Designing an antibody Fv against a Bacteroidota HTH luxR-type domain-containing protein

Target sequence: MKKVIKSVSDEDKVDQEWDAFAKHFDKVHSDFVVSLKKKYTNLTANEVKLCIYLRMNLSSKEIAQLMNISVRGVEISRYRLRKKIEIPSEMNLFDHLMTIDGINTSN

Starting Fv, with heavy (H:) and light (L:) chains each numbered sequentially: VH: QVQLQQSDAELVKPGASVKISCKASGYTFTEFDIHWAKQKPEQGLEWIGYIYLELDKIKYNEKFKGKATLTADKSSSTAYMQLNSLTSEDSAVYFCKREPLDHWGQGTTLTVSS VL: DIQMTQSPASLSVSVGETVTITCRASENIFKELAWYQQKQGKSPQLLVYAADALEDGVPSRFSGSGSGTQYSLKINSLQSEDFGSYYCQHYNGPHWTFGGGTRLEIK

The predicted pose of the binder on its target:
Amino acid sequence: MKKVIKSVSDEDKVDQEWDAFAKHFDKVHSDFVVSLKKKYTNLTANEVKLCIYLRMNLSSKEIAQLMNISVRGVEISRYRLRKKIEIPSEMNLFDHLMTIDGINTSN
Amino acid sequence: QVQLQQSDAELVKPGASVKISCKASGYTFTEFDIHWAKQKPEQGLEWIGYIYLELDKIKYNEKFKGKATLTADKSSSTAYMQLNSLTSEDSAVYFCKREPLDHWGQGTTLTVSS
Amino acid sequence: DIQMTQSPASLSVSVGETVTITCRASENIFKELAWYQQKQGKSPQLLVYAADALEDGVPSRFSGSGSGTQYSLKINSLQSEDFGSYYCQHYNGPHWTFGGGTRLEIK
Repeated sequence: MKKVIKSVSDEDKVDQEWDAFAKHFDKVHSDFVVSLKKKYTNLTANEVKLCIYLRMNLSSKEIAQLMNISVRGVEISRYRLRKKIEIPSEMNLFDHLMTIDGINTSN
Repeated sequence: QVQLQQSDAELVKPGASVKISCKASGYTFTEFDIHWAKQKPEQGLEWIGYIYLELDKIKYNEKFKGKATLTADKSSSTAYMQLNSLTSEDSAVYFCKREPLDHWGQGTTLTVSS
Repeated sequence: DIQMTQSPASLSVSVGETVTITCRASENIFKELAWYQQKQGKSPQLLVYAADALEDGVPSRFSGSGSGTQYSLKINSLQSEDFGSYYCQHYNGPHWTFGGGTRLEIK
């Protein structure tokens, strides 16, 4: 999983591979990406990618490698994402992302 | 280059109000938070609150609600903190800060003395 | 709010010694932790972020470590310019909390 993800992330010009990954991720994680985009219509493509990586419980160093940005850039992006999605003050970002339909959705 | 320039030291009487400024330069002002912190002599830092202009959000530490009022003027790229009903307990150095891992202002010393 | 418990409150040490300062968070902060150095009369200066990422321009004798709720700053071979106060701070949420600080004094 991580090796495949790093390969896809290093290929800035291969949007098709990213889209295929996101669809596969949704099959395994109860439509997380679809549900995320529906709930938060103002997320950028990079913010959606960040949410996916955070849902996978990747470290900021791992995310920095996958997104080809600095660790500082990841830390700032996590902070800004938290502000944009208005997480309750008692909930960390990972736990909040776990609540987005990927866990509570029934078939 | 990013700079946060705070207003000069203030000497004020108990019961007065003061407005501390934090002028930002070198970046797009509305894209970043401005946080404020208080530091009394030989004590640690206390977070006061933040203003995030892109989303029009202001959050306060409960301890400072009613004491501090955060505002900003987008046209001058300046954040402000007003402190009301001053007592000697408000004597401290006050810092503004951009984002959690980023630039600090130089600090503004407030002395409340009768 | 997430409480940060920093220890020790003060240390008296000699140039050349190695020190370790610790911070405990009341809950998992997912390595969203920074260390600052503050000289008397100056603004805090960032040393470490993301628990273990060294800020550009900071000497390599400083290092951070930790995960979950427990974090440390280590200073090897103290220099005369390293004396001052040290603070940890989490940024895992909208409400920042600082540790109580550690005053590092020359013996």

All structures and binding effects here are computed predictions, not laboratory measurements.

1. Problem: What happens with H:F32W/L:G93E, in CDR-H1 and CDR-L3?

Solution: The pair is predicted to be harmless, and the starting design remains the baseline. H:F32 only grazes target R80, whereas tryptophan packs against I76 and R80. L:E93 rests on target R82, and H:L101 trades target E75 for R72. The larger side chains appear to fit without adding an advantage.

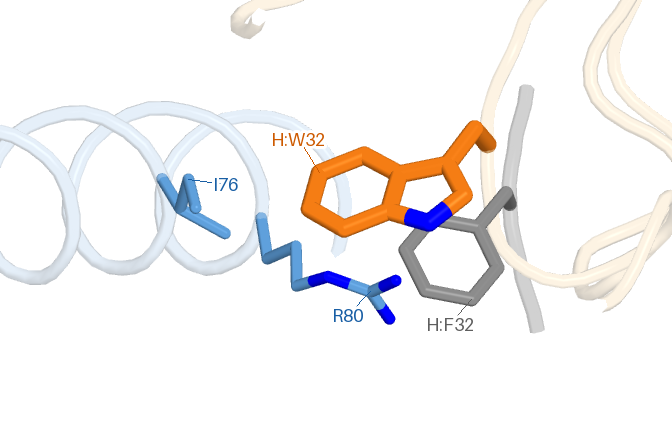
H:F32W beside target I76 and R80, with the old side chain gray, the new one orange and target residues blue. Throughout, dashed lines are the polar contacts of just the one model drawn; a bond that most other predictions lack is treated as absent in the text.

2. Problem: How does L:Y49H/L:D52E, in the framework and CDR-L2, fare?

Solution: It is predicted to destabilize the complex and is dropped. In the baseline, L:Y49 covers target V71, R72 and E75, and L:D52 forms a salt bridge with target K61. The variant cannot be placed reliably; a smaller ring or a longer acid may fit less well.

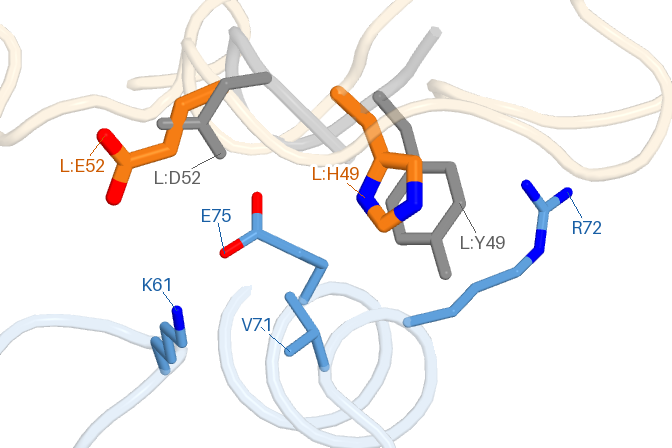
L:Y49H/L:D52E with target K61, V71, R72 and E75.

3. Problem: What follows from replacing framework and CDR-L3 tyrosines in L:Y49D/L:Y91N?

Solution: A large predicted loss rules it out. L:Y49 packs against target E75 and L:Y91 hydrogen-bonds to it. No dependable pose emerges, but short replacements probably lack the reach, and aspartate could repel that glutamate.

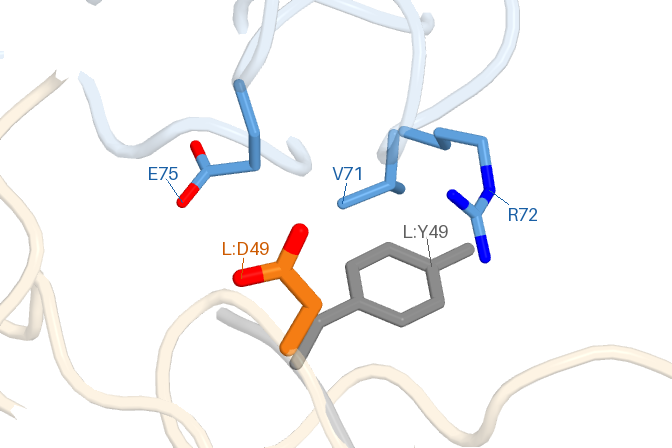
L:Y49D superimposed on the baseline pose, with target V71, R72 and E75.

4. Problem: What does H:L101A/L:N92H do in CDR-H3 and CDR-L3?

Solution: It is predicted to be very harmful and is discarded. H:L101 normally lies against target E75, and L:N92 against target N92. Alanine would remove much of the leucine's packing surface, though the binding pose is too uncertain to confirm this.

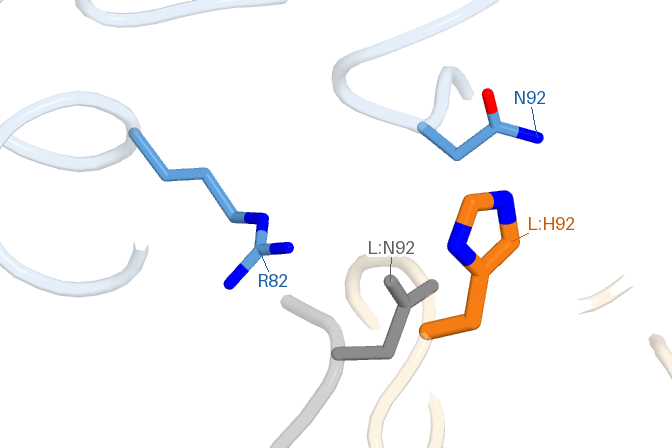
L:N92H near target R82 and N92.

5. Problem: How does CDR-H3 respond to H:E99D/H:P100H?

Solution: The variant is predicted to destabilize the complex severely, so the baseline stands. H:E99 has no steady target contact, while H:P100 sits against target Y79. Losing the rigid proline may reshape the loop, but no trustworthy pose is available.

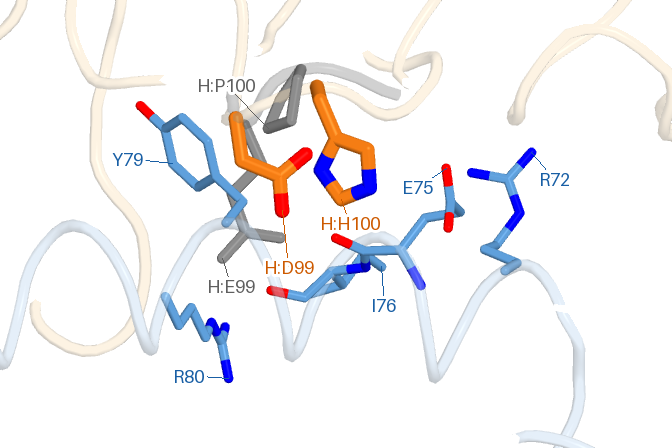
H:E99D/H:P100H superimposed on the baseline pose, with target R72, E75, I76, Y79 and R80.

6. Problem: What is the effect of L:A50W/L:G93E, in CDR-L2 and CDR-L3?

Solution: The predicted loss is large, and neither mutation is kept. Because variant 1 tolerates L:G93E near target R82, suspicion falls on L:A50W. The pose is unresolved, but tryptophan probably crowds the space where alanine meets target E75.

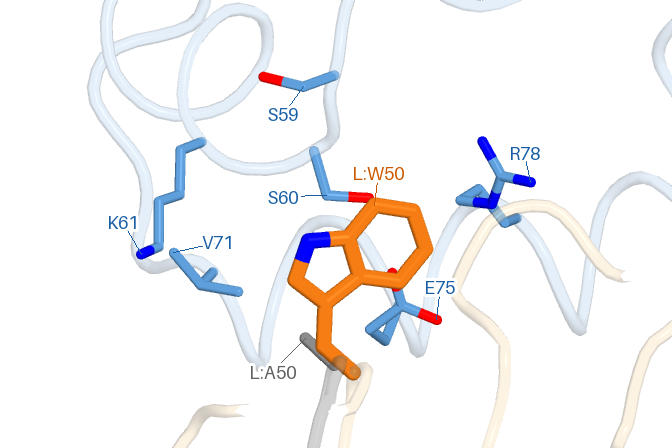
L:A50W with target S59, S60, K61, V71, E75 and R78.

7. Problem: What if acids in CDR-H3 and CDR-L2 turn hydrophobic, as in H:E99F/L:E55L?

Solution: Predicted stability hardly moves, leaving the baseline in place. H:F99 adds packing on target Y79, and H:L101 reaches target R72. However, L:L55 cannot keep the salt bridge to R72, which now lies near the like charge of H:R98. These effects may cancel.

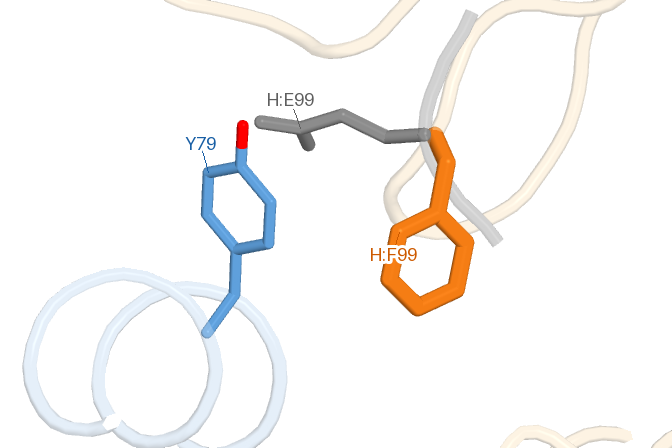
H:E99F beside target Y79, with the baseline superimposed on the new pose.

8. Problem: What comes of adding hydroxyls to CDR-H1 and CDR-L1 with H:F32Y/L:F30Y?

Solution: This is a predicted gain and becomes the baseline. H:Y32 goes beyond phenylalanine's faint contact, packing on target Y79 and hydrogen-bonding to R80. L:Y30 keeps target N92 and F94 and adds a hydrogen bond to D95, while H:L101 gains target R72. Tyrosine plausibly suits both sites by combining a ring with a polar tip, although the two contributions cannot be separated.

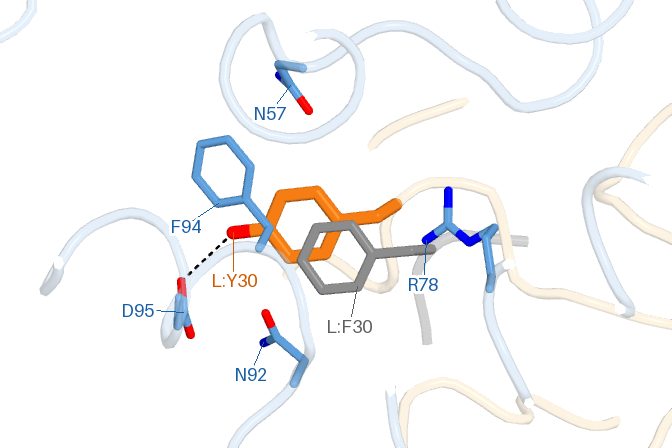
L:F30Y with target N57, R78, N92, F94 and D95.

9. Problem: How does H:L101D/L:D52Y, in CDR-H3 and CDR-L2, compare?

Solution: It is predicted to be harmful and is set aside. Leucine packs on target R72 and E75, but H:D101 merely brushes R72, and H:D33 loses its backbone hydrogen bond to target Y79. L:Y52 makes fuller contact with target K61 than aspartate does in this baseline, apparently without compensating.

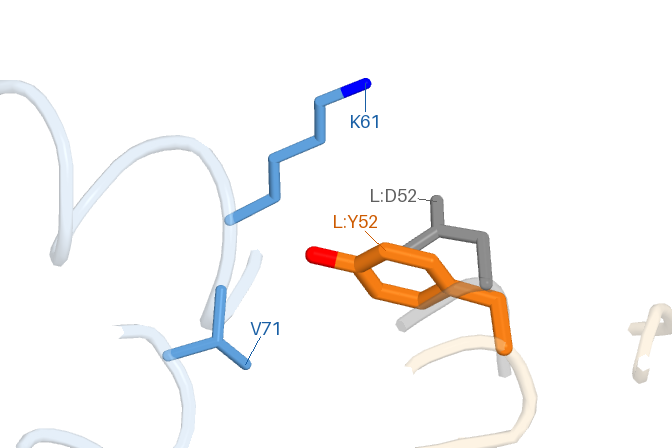
L:D52Y beside target K61 and V71.

10. Problem: What results from H:Y52W/L:E55P, in CDR-H2 and CDR-L2?

Solution: A predicted loss leaves the baseline unchanged. H:W52 extends tyrosine's packing on target K83 to E86. Proline gives up the salt bridge to target R72, which again lies near H:R98, and H:Y32 loses its hydrogen bond to target R80. The polar losses may outweigh the added packing.

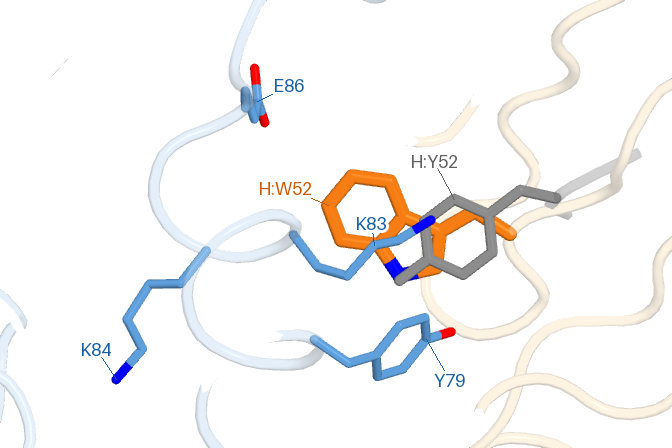
H:Y52W with target Y79, K83, K84 and E86.

11. Problem: What happens when a CDR-L1 reversion joins a CDR-L3 mutation in L:Y30F/L:N92H?

Solution: The variant is predicted to be neutral and is not adopted. L:F30 loses target F94 and D95, while both it and L:H92 still touch target N92. The pose shifts: hydrogen bonds to target R80 and Y79 now come from H:E31 and H:H35, replacing ones from H:Y32 and the H:D33 backbone. Tolerance of L:N92H here points to H:L101A as the likelier problem in variant 4.

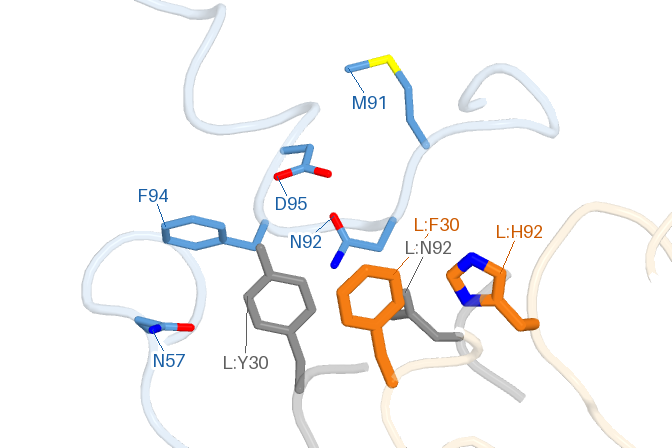
L:Y30F/L:N92H with target N57, M91, N92, F94 and D95.

12. Problem: What does H:D33Q/L:K31A do in CDR-H1 and CDR-L1?

Solution: It is predicted to destabilize the complex greatly and is rejected. H:D33 packs and hydrogen-bonds with target Y79 and forms a salt bridge with K83, whereas L:K31 scarcely reaches target S59. The variant's placement is uncertain, but losing the well-connected aspartate is the more plausible cause.

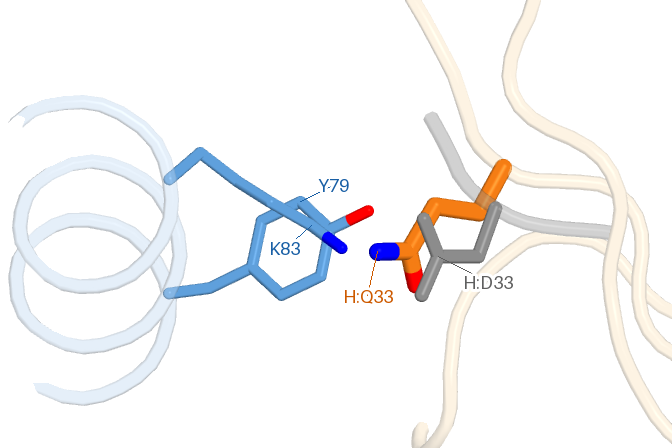
H:D33Q superimposed on the baseline pose, with target Y79 and K83.

13. Problem: How does CDR-H3 take H:P100I/H:L101Y?

Solution: The pair is predicted to be harmful, so the baseline holds. H:I100 keeps target Y79 but loses proline's contact with I76. H:Y101 retains target R72 and E75, adding I76 and a hydrogen bond to E75. Elsewhere, packing on target K83 grows, but L:Y49 leaves target E75 and L:A53 leaves V71. These mixed changes offer no clear explanation.

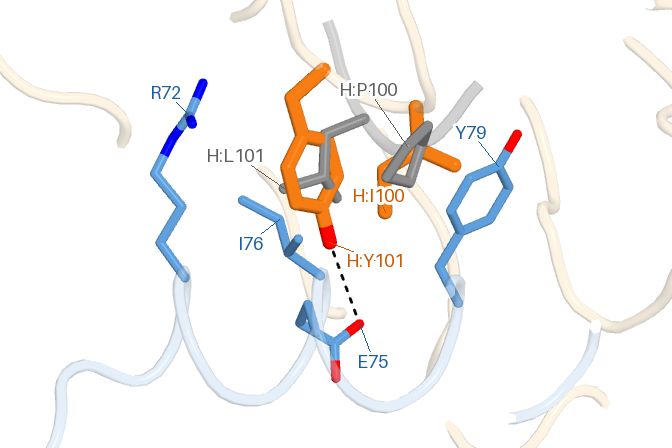
H:P100I/H:L101Y with target R72, E75, I76 and Y79.

14. Problem: What is the effect of H:L101F/L:H95S, in CDR-H3 and CDR-L3?

Solution: It is predicted to stabilize the complex and becomes the baseline. H:F101 covers target R72 and E75, as leucine does, and neither residue at L:95 contacts the target steadily. L:P94 gains target E90, while H:Y32 loses its hydrogen bond to target R80. The ring may fit those long side chains better, or serine may help indirectly; the contacts do not settle it.

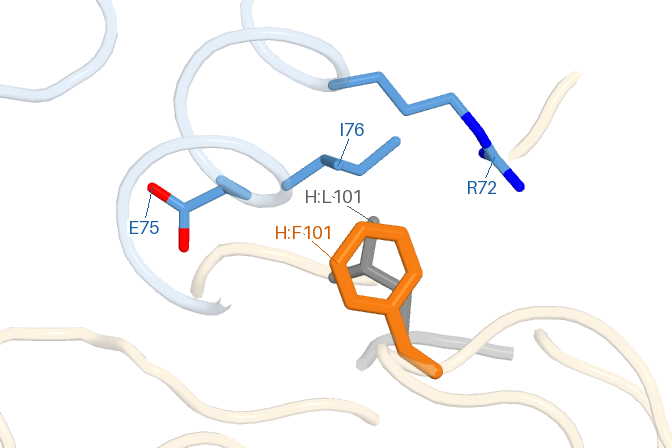
H:L101F beside target R72, E75 and I76.

15. Problem: How does H:D33N/H:F101R, in CDR-H1 and CDR-H3, fare?

Solution: The predicted loss is large, and the variant is abandoned. No convincing pose is found. Asparagine cannot preserve the salt bridge to target K83, and arginine would bring positive charge to where H:F101 packs on target R72.

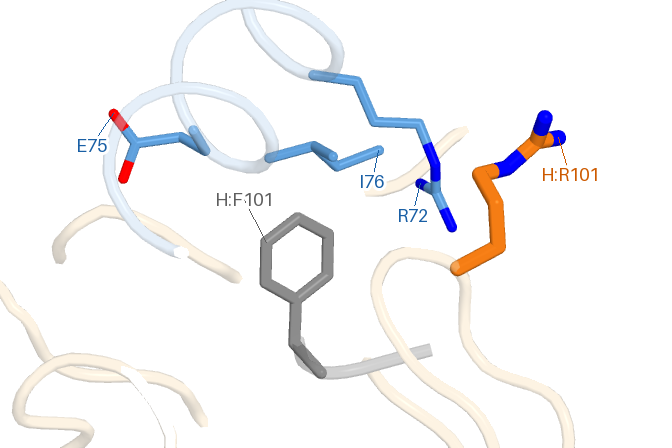
H:F101R superimposed on the baseline pose, with target R72, E75 and I76.

16. Problem: What follows from L:E27I/L:G93A, in CDR-L1 and CDR-L3?

Solution: It is predicted to be very harmful and is not kept. L:I27 loses a marginal contact with target E90, and L:A93 skims target S89 as well as R82. Such small changes do not explain the outcome, especially since variant 1 accommodates glutamate at L:93.

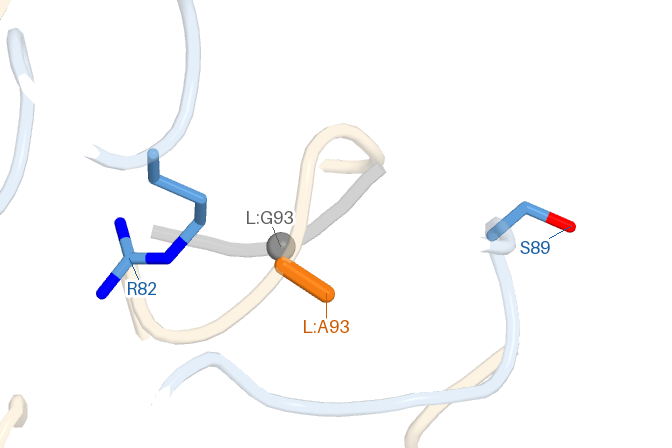
L:G93A near target R82 and S89.

17. Problem: What does H:D33N/H:Y50R do in CDR-H1 and CDR-H2?

Solution: This variant is predicted to destabilize the complex, and the baseline stays. H:N33 holds target Y79 only through a backbone hydrogen bond and loses the K83 salt bridge. H:R50 gives up tyrosine's packing on target K83, perhaps repelled by its charge. H:E31 and H:E54 engage that lysine instead, apparently not enough to compensate.

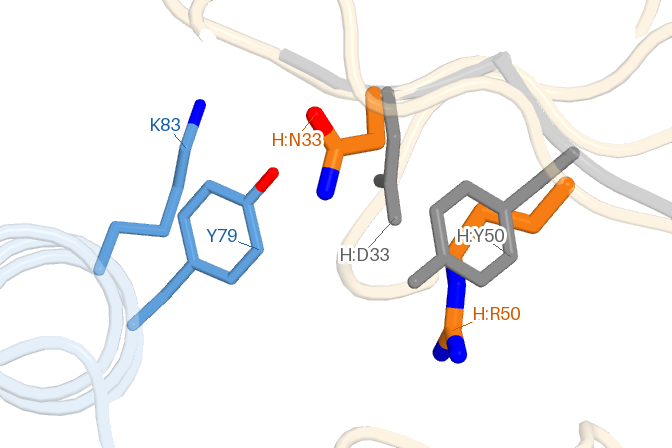
H:D33N/H:Y50R with target Y79 and K83, the baseline superimposed on the new pose.

18. Problem: What happens with H:F101L/L:P94D, in CDR-H3 and CDR-L3?

Solution: The pair is predicted to be harmless but is not carried forward. Leucine keeps target R72 and E75. L:D94 replaces proline's packing with hydrogen bonds to target S89 and the E90 backbone. H:Y32 and H:K59 gain hydrogen bonds to target R80 and S89, respectively, while L:E32 loses packing on target R78. This loop seems to accept either packing or polar contacts.

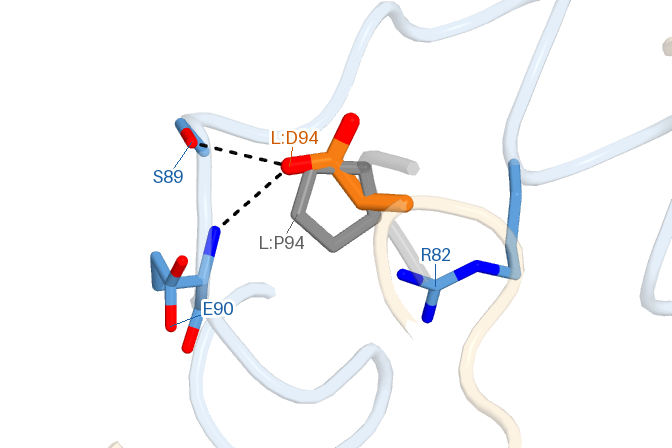
L:P94D with target R82, S89 and E90.

The best design overall is variant 14, carrying H:F32Y/H:L101F/L:F30Y/L:H95S. It represents a large predicted gain over the start, with a moderately confident interface.

Final Fv: VH: QVQLQQSDAELVKPGASVKISCKASGYTFTEYDIHWAKQKPEQGLEWIGYIYLELDKIKYNEKFKGKATLTADKSSSTAYMQLNSLTSEDSAVYFCKREPFDHWGQGTTLTVSS VL: DIQMTQSPASLSVSVGETVTITCRASENIYKELAWYQQKQGKSPQLLVYAADALEDGVPSRFSGSGSGTQYSLKINSLQSEDFGSYYCQHYNGPSWTFGGGTRLEIK

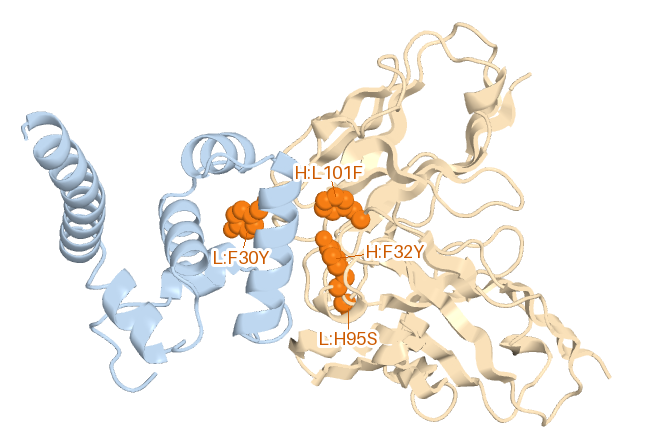
The final complex, with the target pale blue, the binder pale orange and side chains that differ from the start as orange spheres.

The predictions favor a binder that grips the target's helical face from V71 to K83. Target Y79 and K83 are best served by aspartate at H:33, proline at H:100 and tyrosines at H:50 and H:52. Around target R72 and E75, the favored residues are leucine or phenylalanine at H:101, tyrosines at L:49 and L:91, and a small side chain at L:50. Acids at L:32, L:52 and L:55 pair with target R78, K61 and R72. Tyrosines at H:32 and L:30 are favored together, reaching target R80 and the N92 to D95 patch.

The predictions argue against neutralizing H:33, shrinking or charging H:101, replacing H:P100 or L:Y49, and adding bulk at L:50. Because every variant pairs two mutations, these preferences for single positions remain inferences.